The starting design is a nanobody that sits against the strands and adjoining loops of a cupin domain-containing protein from Hymenobacter.

Target: MTRSTPAFRPATDLTWEKTAPGVRRTLIAYNDDLLLVKIEFEAGAVGTLHHHAHSQISYVESGEFTVTVGEETRILHAGDSFYAAPNVPHSVMARQAGTLLDSFSPLREDFLPPSK

Starting nanobody: QVQLVESGGGSVQAGGSLRLSCAASGYTYPLLSVAWFRQAPGKGDERVAVIVTDNGATNYADSVKGRFTISQDNAKNTVYLQMNSLKPEDTALYYCASLTLNPRGRVHENWGQGTQVTVSS

In silico complex, binder last:
């Protein structure tokens, strides 16, 4: 009954979902303990301020982001990352088109399609 | 408190032009971005254009690309949307939104009330 993706995830198998204006995401791989998500942003697109119980590490694959974690704001570039501890508020704004790789532990069940 | 006031809406025949203005006031911290959204009857909100205010980067929805241009005048704290080659499908309530960085370092969203654009065939 463990939820998981197959061991190999070709990029062509990924399905994309628009989640906000100028923002789309795809679930790359997961099981109950881990989730990796790819999120693409157009310039000026926003990942809105929110918090969750899951630990989150985000890596800037490309582009440039204004990132707020807790009460600190930084501009992050490709290769930079941030860590949102459980329940720490965070938000991002894409300063130019770019991509984040977001990891979560445990699984963000709210990102999964509804059962059935 | 940041206030956004839109102006420049109205009625125009297809093929015409309008320029919308979004005047920002009441902020003591930098604007990070300004976007134009539109709400057509029976449709969801669409972000039609955005400008990142410190580097000038822009993005446009495919539906308006080549016809609409977003620009800023920092001396007047105003962002414009130049709308050319208007189509009846562009009929909507147009409103602007901004991101600001508040004094505690948090990003805050601000929304205007909107200005109506009606394009007749």

Numbering runs sequentially along each chain, without an antibody scheme. Every structure and binding verdict here comes from computation rather than experiment.

The binder's CDR2 rests V50 on target G44 and V52 on target M93 and R95. Binder D54 forms a salt bridge with R95, and N55 hydrogen-bonds to its backbone. In CDR3, L99 lies against target V46 and M93, L101 and G105 meet target T73, and R104 and R106 pair with target E71. Framework R47 forms a salt bridge with target E42. Each mutant is compared with its parent, the best design so far.

## Positions 57 and 99

Are A to V at position 57 and L to Y at position 99 likely to hurt the interaction? No, they are predicted to help, and both carry forward. In CDR2, A57 only grazes target R95, whereas the larger valine packs against target Q96. The tyrosine keeps target V46 but gives up M93, which binder L32 takes over. Binder V107 also gains V46, while N59 and G105 lose contacts. Neither substitution can claim the credit alone.

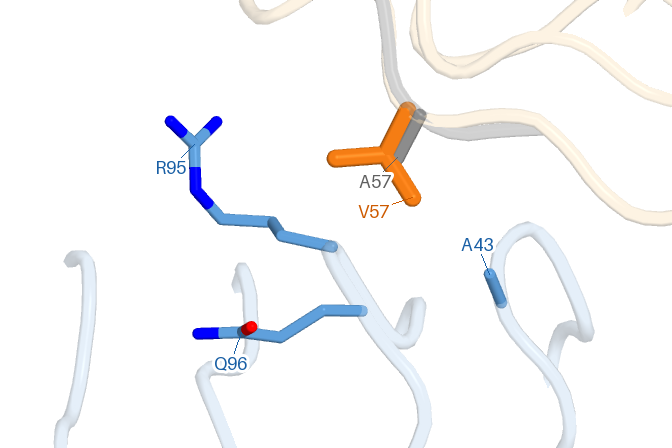
A to V at position 57 near target A43, R95 and Q96, with the old side chain gray, the new one orange and target residues blue. Each close-up shows one of several predicted models, with close polar atoms joined by dashes; only those that persist from model to model count as bonds in the text.

## Positions 32, 55 and 105

Any binding penalty from L to H at position 32, N to F at 55 and G to N at 105? Yes, a large predicted one, with no reliable pose. In the parent, CDR1's L32 packs on target M93, N55 bonds to the R95 backbone, and G105 skims target T68 and its surroundings. Phenylalanine cannot make that side-chain hydrogen bond and histidine is more polar than leucine, but the culprit is not isolated.

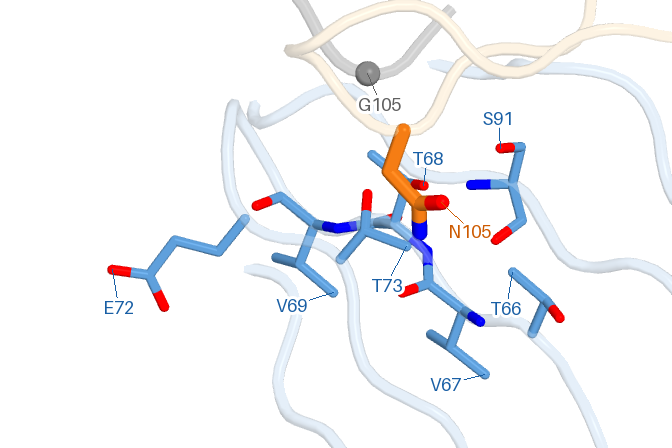
G to N at position 105, laid onto the parent's pose, among target residues including T68, E72 and T73.

## Position 104

True or false: R to Y at position 104 would outperform the parent? False, the two are predicted to tie, and the parent stays. The salt bridge to target E71 gives way to a ring that merely brushes G70 and E71. Binder V50 and N59 regain target G44 and E42, which may offset the loss.

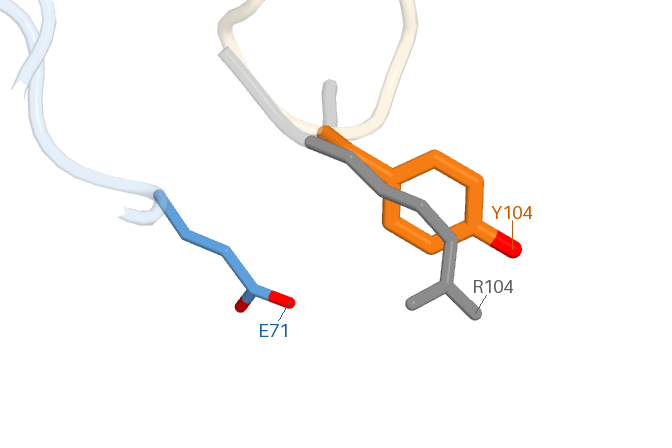
R to Y at position 104 beside target E71.

## Position 107

Could V to P at position 107 hurt the interaction? No, it is expected to help, and it joins the parent. Valine packs on target V46, while proline settles against target L49 and T68. Its nonpolar ring suits those side chains and may stiffen CDR3. Elsewhere, binder R47 gains target A45 and a hydrogen bond to the A43 backbone, and V50 meets G44.

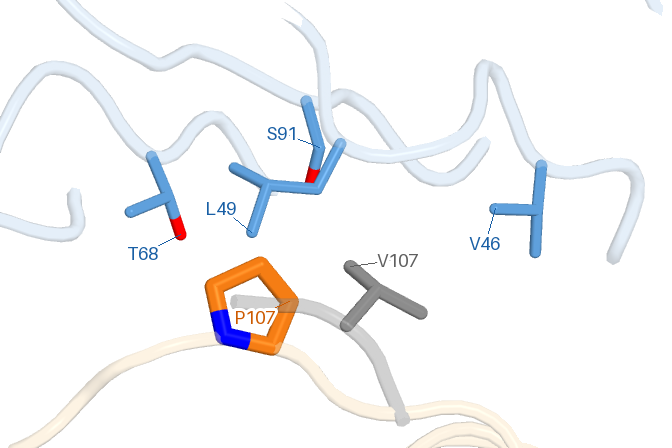
V to P at position 107 with target V46, L49, T68 and S91.

## Positions 55 and 109

Is there a penalty for N to W at position 55 with E to S at position 109? Yes, the predicted penalty is large. Tryptophan loses the hydrogen bond to target R95's backbone and only grazes E64 and R95. In CDR3, serine gives up glutamate's faint contact with target V46 and T48. Both mutants with an aromatic at 55 fare badly, suggesting that the small amide matters, though neither isolates it.

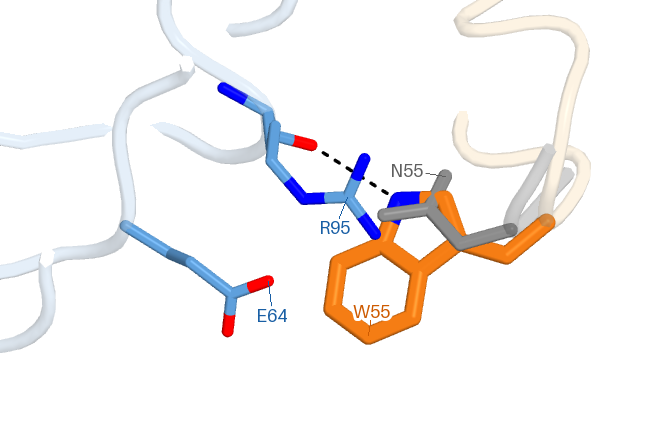
N to W at position 55 near target E64 and R95.

## Position 104 again

True or false: R to K at position 104 would beat the parent? False, the prediction is a tie, so arginine stays. Lysine keeps the positive charge but makes no lasting contact with the target. Since tyrosine also drops the bridge to target E71 without apparent cost, that pairing seems dispensable.

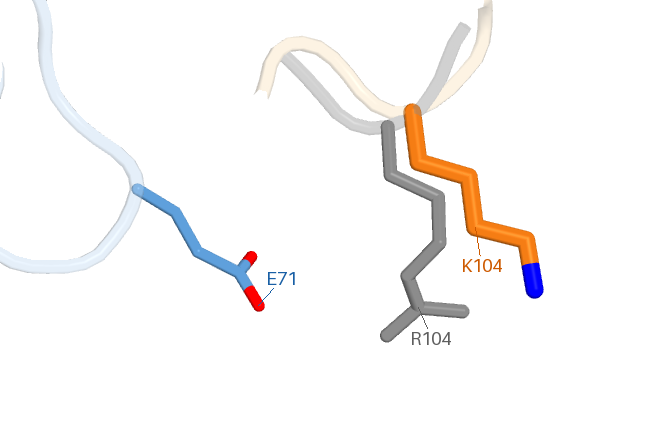
R to K at position 104 beside target E71.

## Position 32

Is L to V at position 32 likely to hurt? Yes, predicted binding weakens, and leucine stays. In this parent L32 sits lightly against target T66 and M93. Valine packs on M93, while binder R47 loses target A45. Closer local packing need not improve the whole interface, and these contacts do not clearly explain the decline.

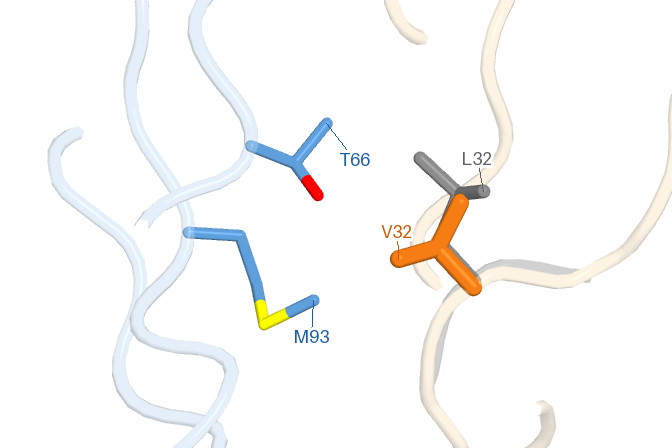
L to V at position 32 with target T66 and M93.

## Position 32 again

Any penalty from L to Y at position 32? Yes, the model predicts one. Tyrosine turns leucine's light touch on target T66 and M93 into real packing, and binder R47 again loses A45. With a smaller and a larger residue both falling short, leucine's particular shape may best suit the way the binder sits.

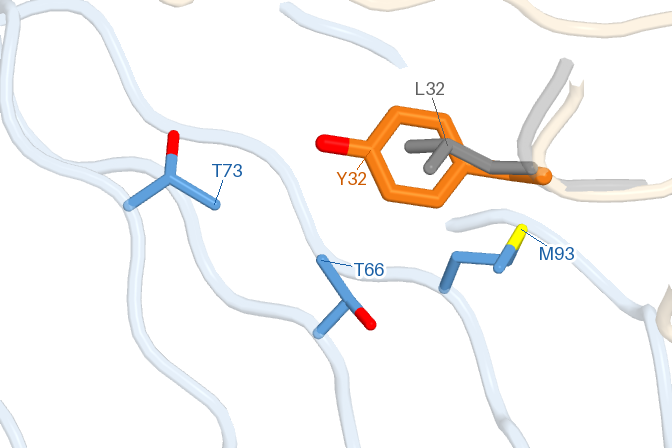
L to Y at position 32 with target T66, T73 and M93.

## Positions 52, 101 and 109

True or false: V to I at position 52, L to F at 101 and E to K at 109 would together outperform the parent? False, they are predicted to do far worse, and no dependable pose emerges. In the parent, V52 packs on target M93 and R95, L101 skims T68 and T73, and E109 skims V46 and T48. Added bulk or the reversed charge could be responsible, but the effects cannot be separated.

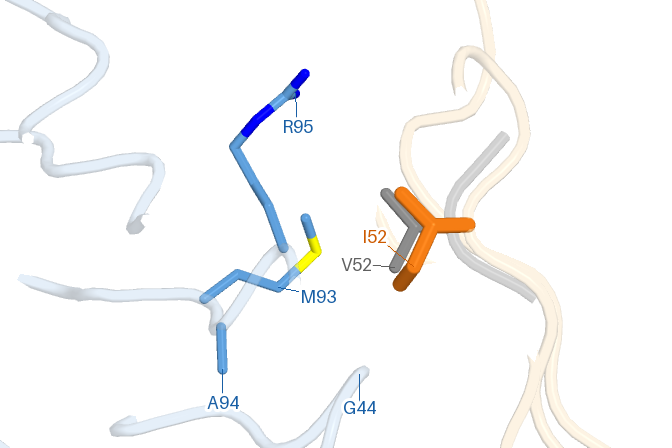
V to I at position 52 with target G44, M93, A94 and R95.

## Positions 53 and 99

Would T to S at position 53 with Y to L at position 99 hurt the interaction? No, it is predicted to stay about the same, and the parent is kept. Position 53, in CDR2, makes no steady contact either way. Y99 by now packs on target V46 and M93 and hydrogen-bonds to S91, while leucine keeps only M93. Binder F37 also loses target P21, and R47 loses A43 and A45. The contacts leave the tie unexplained, but tyrosine appears not to be essential.

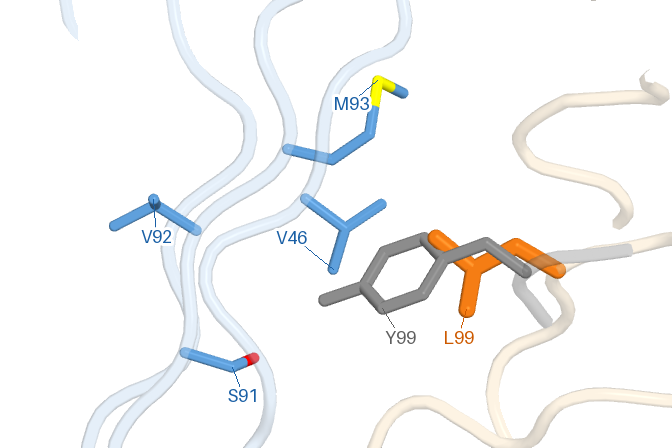
Y to L at position 99 with target V46, S91, V92 and M93.

## Position 105

Does G to N at position 105 carry a penalty on its own? None; it is a predicted bonus and is carried forward. Glycine barely reaches target T68 and T73, whereas asparagine hydrogen-bonds to the backbone of target E71, a natural partner for an amide. The earlier collapse involving this substitution therefore probably stems from positions 32 or 55, although the parent has changed since.

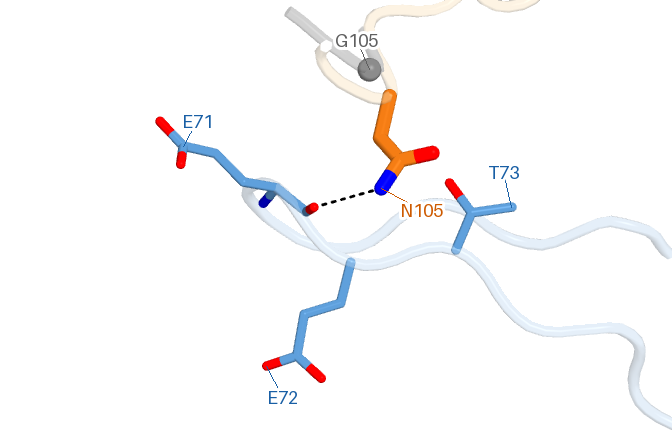
G to N at position 105 with target E71, E72 and T73.

## Positions 33, 57 and 99

True or false: S to T at position 33, V to W at 57 and Y to W at 99 would beat the parent? False, the mutant is predicted to fall far behind, without a trustworthy pose. All three enlarge residues that already touch the target: CDR1's S33 at M93, V57 at Q96, and Y99 at V46, M93 and S91. Crowding is plausible, though where it would arise is unclear.

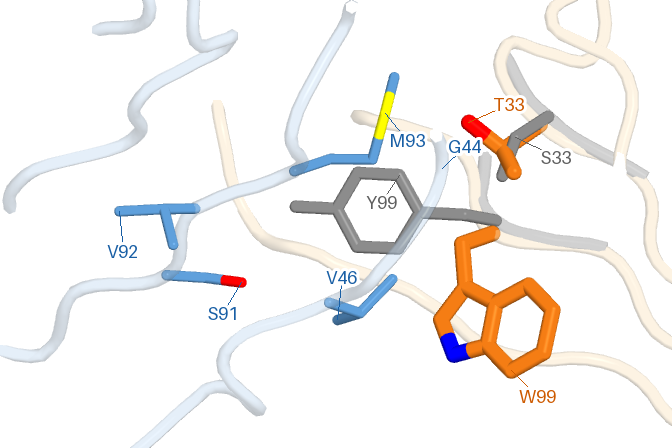
Y to W at position 99 and S to T at position 33, laid onto the parent's pose, near target G44, V46, S91 and M93.

## Positions 50, 52 and 99

Are V to T at position 50, V to Y at 52 and Y to D at 99 likely to hurt? Yes, the predicted damage is severe, and no convincing pose remains. The parent's residues here cover target G44, V46, M93 and R95. Aspartate would bring a charge to the greasy V46 and M93 surface, threonine adds polarity and tyrosine adds bulk. Any of these might disrupt the fit.

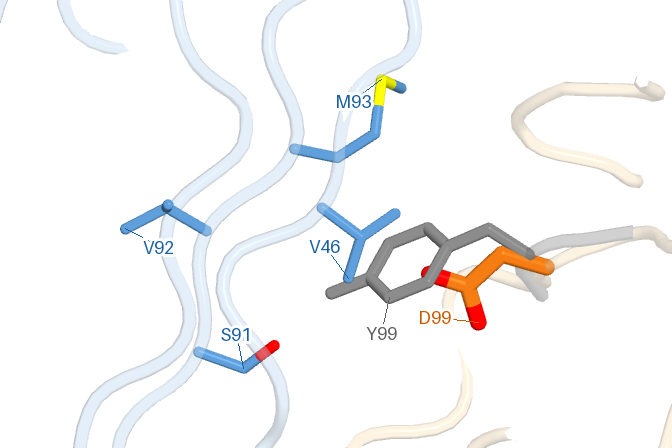
Y to D at position 99, laid onto the parent's pose, with target V46, S91, V92 and M93.

## Position 33

Any penalty from S to M at position 33? None; predicted binding improves, and methionine enters the parent. Serine touches target M93, while methionine keeps that contact and reaches G44 too. Glycine leaves room on the target's strand, which a flexible, nonpolar side chain probably fills well.

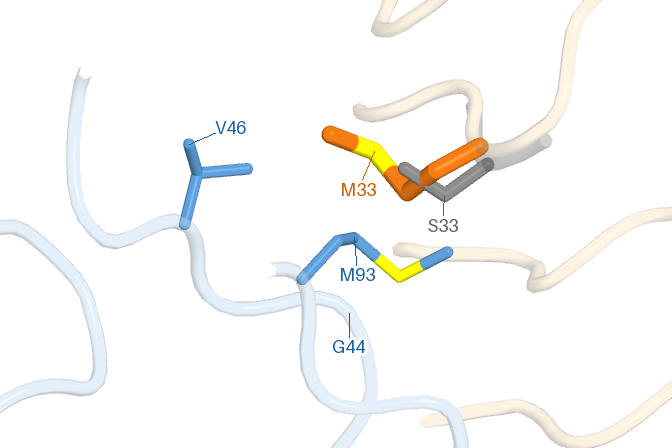
S to M at position 33 with target G44, V46 and M93.

## Positions 30, 102 and 103

True or false: P to I at position 30, N to D at 102 and P to S at 103 would outperform the parent? True, according to the prediction, and all three are kept. None touches the target steadily, before or after, but binder N105 gains a backbone hydrogen bond to target T73. Replacing prolines in CDR1 and CDR3 may let the loops settle differently, though no single substitution can be credited.

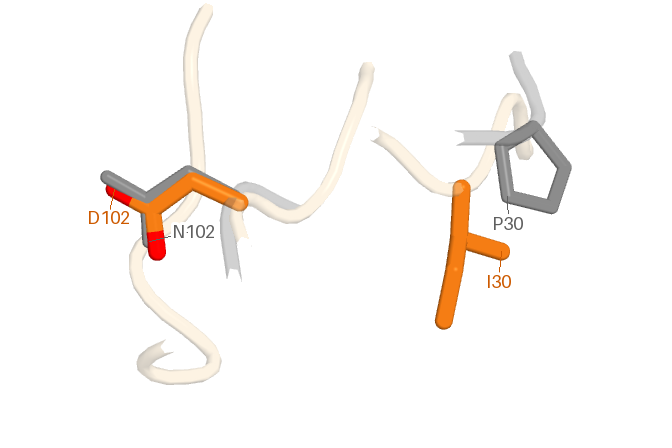
P to I at position 30 and N to D at position 102, with no target residue close enough to be drawn.

## Position 54

Is D to W at position 54 likely to hurt the interaction? Yes, it is predicted to hurt badly, leaving no credible pose. Aspartate's salt bridge with target R95 is impossible for a bulky, uncharged ring. This lone substitution marks position 54 as sensitive, whether through lost charge, added size or both.

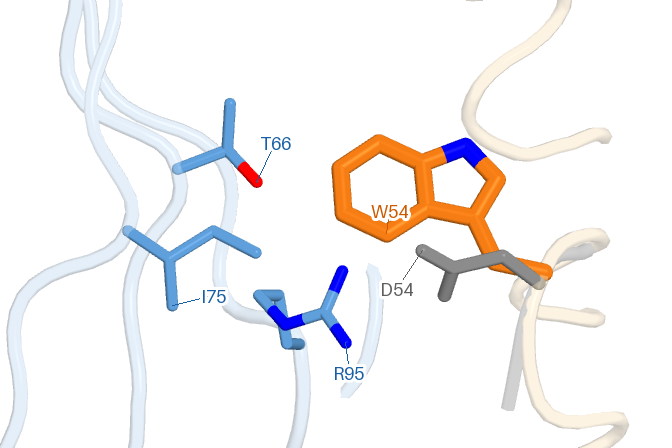
D to W at position 54, laid onto the parent's pose, with target T66, I75 and R95.

## The resulting design

The best design carries I30, M33, V57, Y99, D102, S103, N105 and P107. Its interface is modelled with confidence, and its predicted binding is far better than the start's.

Final nanobody: QVQLVESGGGSVQAGGSLRLSCAASGYTYILLMVAWFRQAPGKGDERVAVIVTDNGVTNYADSVKGRFTISQDNAKNTVYLQMNSLKPEDTALYYCASYTLDSRNRPHENWGQGTQVTVSS

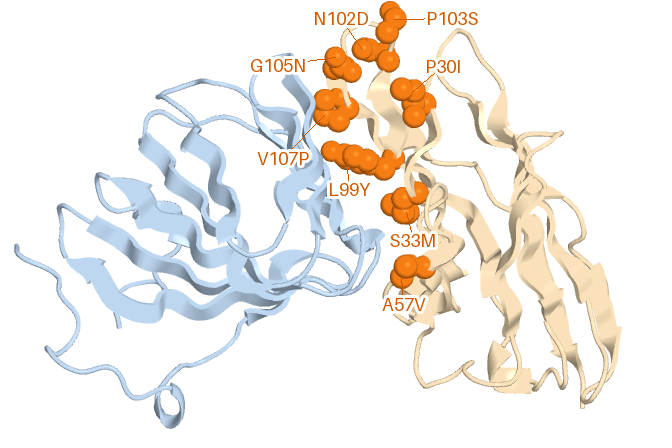
The whole final complex, with the target pale blue, the binder pale orange and side chains that differ from the start as orange spheres.

What does this target want? The predictions favor nonpolar cover over its G44, V46 and M93, supplied by binder M33, V50, V52 and Y99, with leucine tolerated at 99. Around that patch they favor small polar partners for target R95, namely binder D54 and probably N55, while framework R47 pairs with target E42. In CDR3 they favor asparagine at 105 near target E71 and T73, and proline at 107 against target L49 and T68. The salt bridge from binder 104 appears optional.

The predictions argue against tryptophan at binder position 54 and against valine or tyrosine in place of L32. Aromatics at 55, extra bulk at 52, and tryptophan or aspartate at 99 are also suspect, though they appear only alongside other substitutions.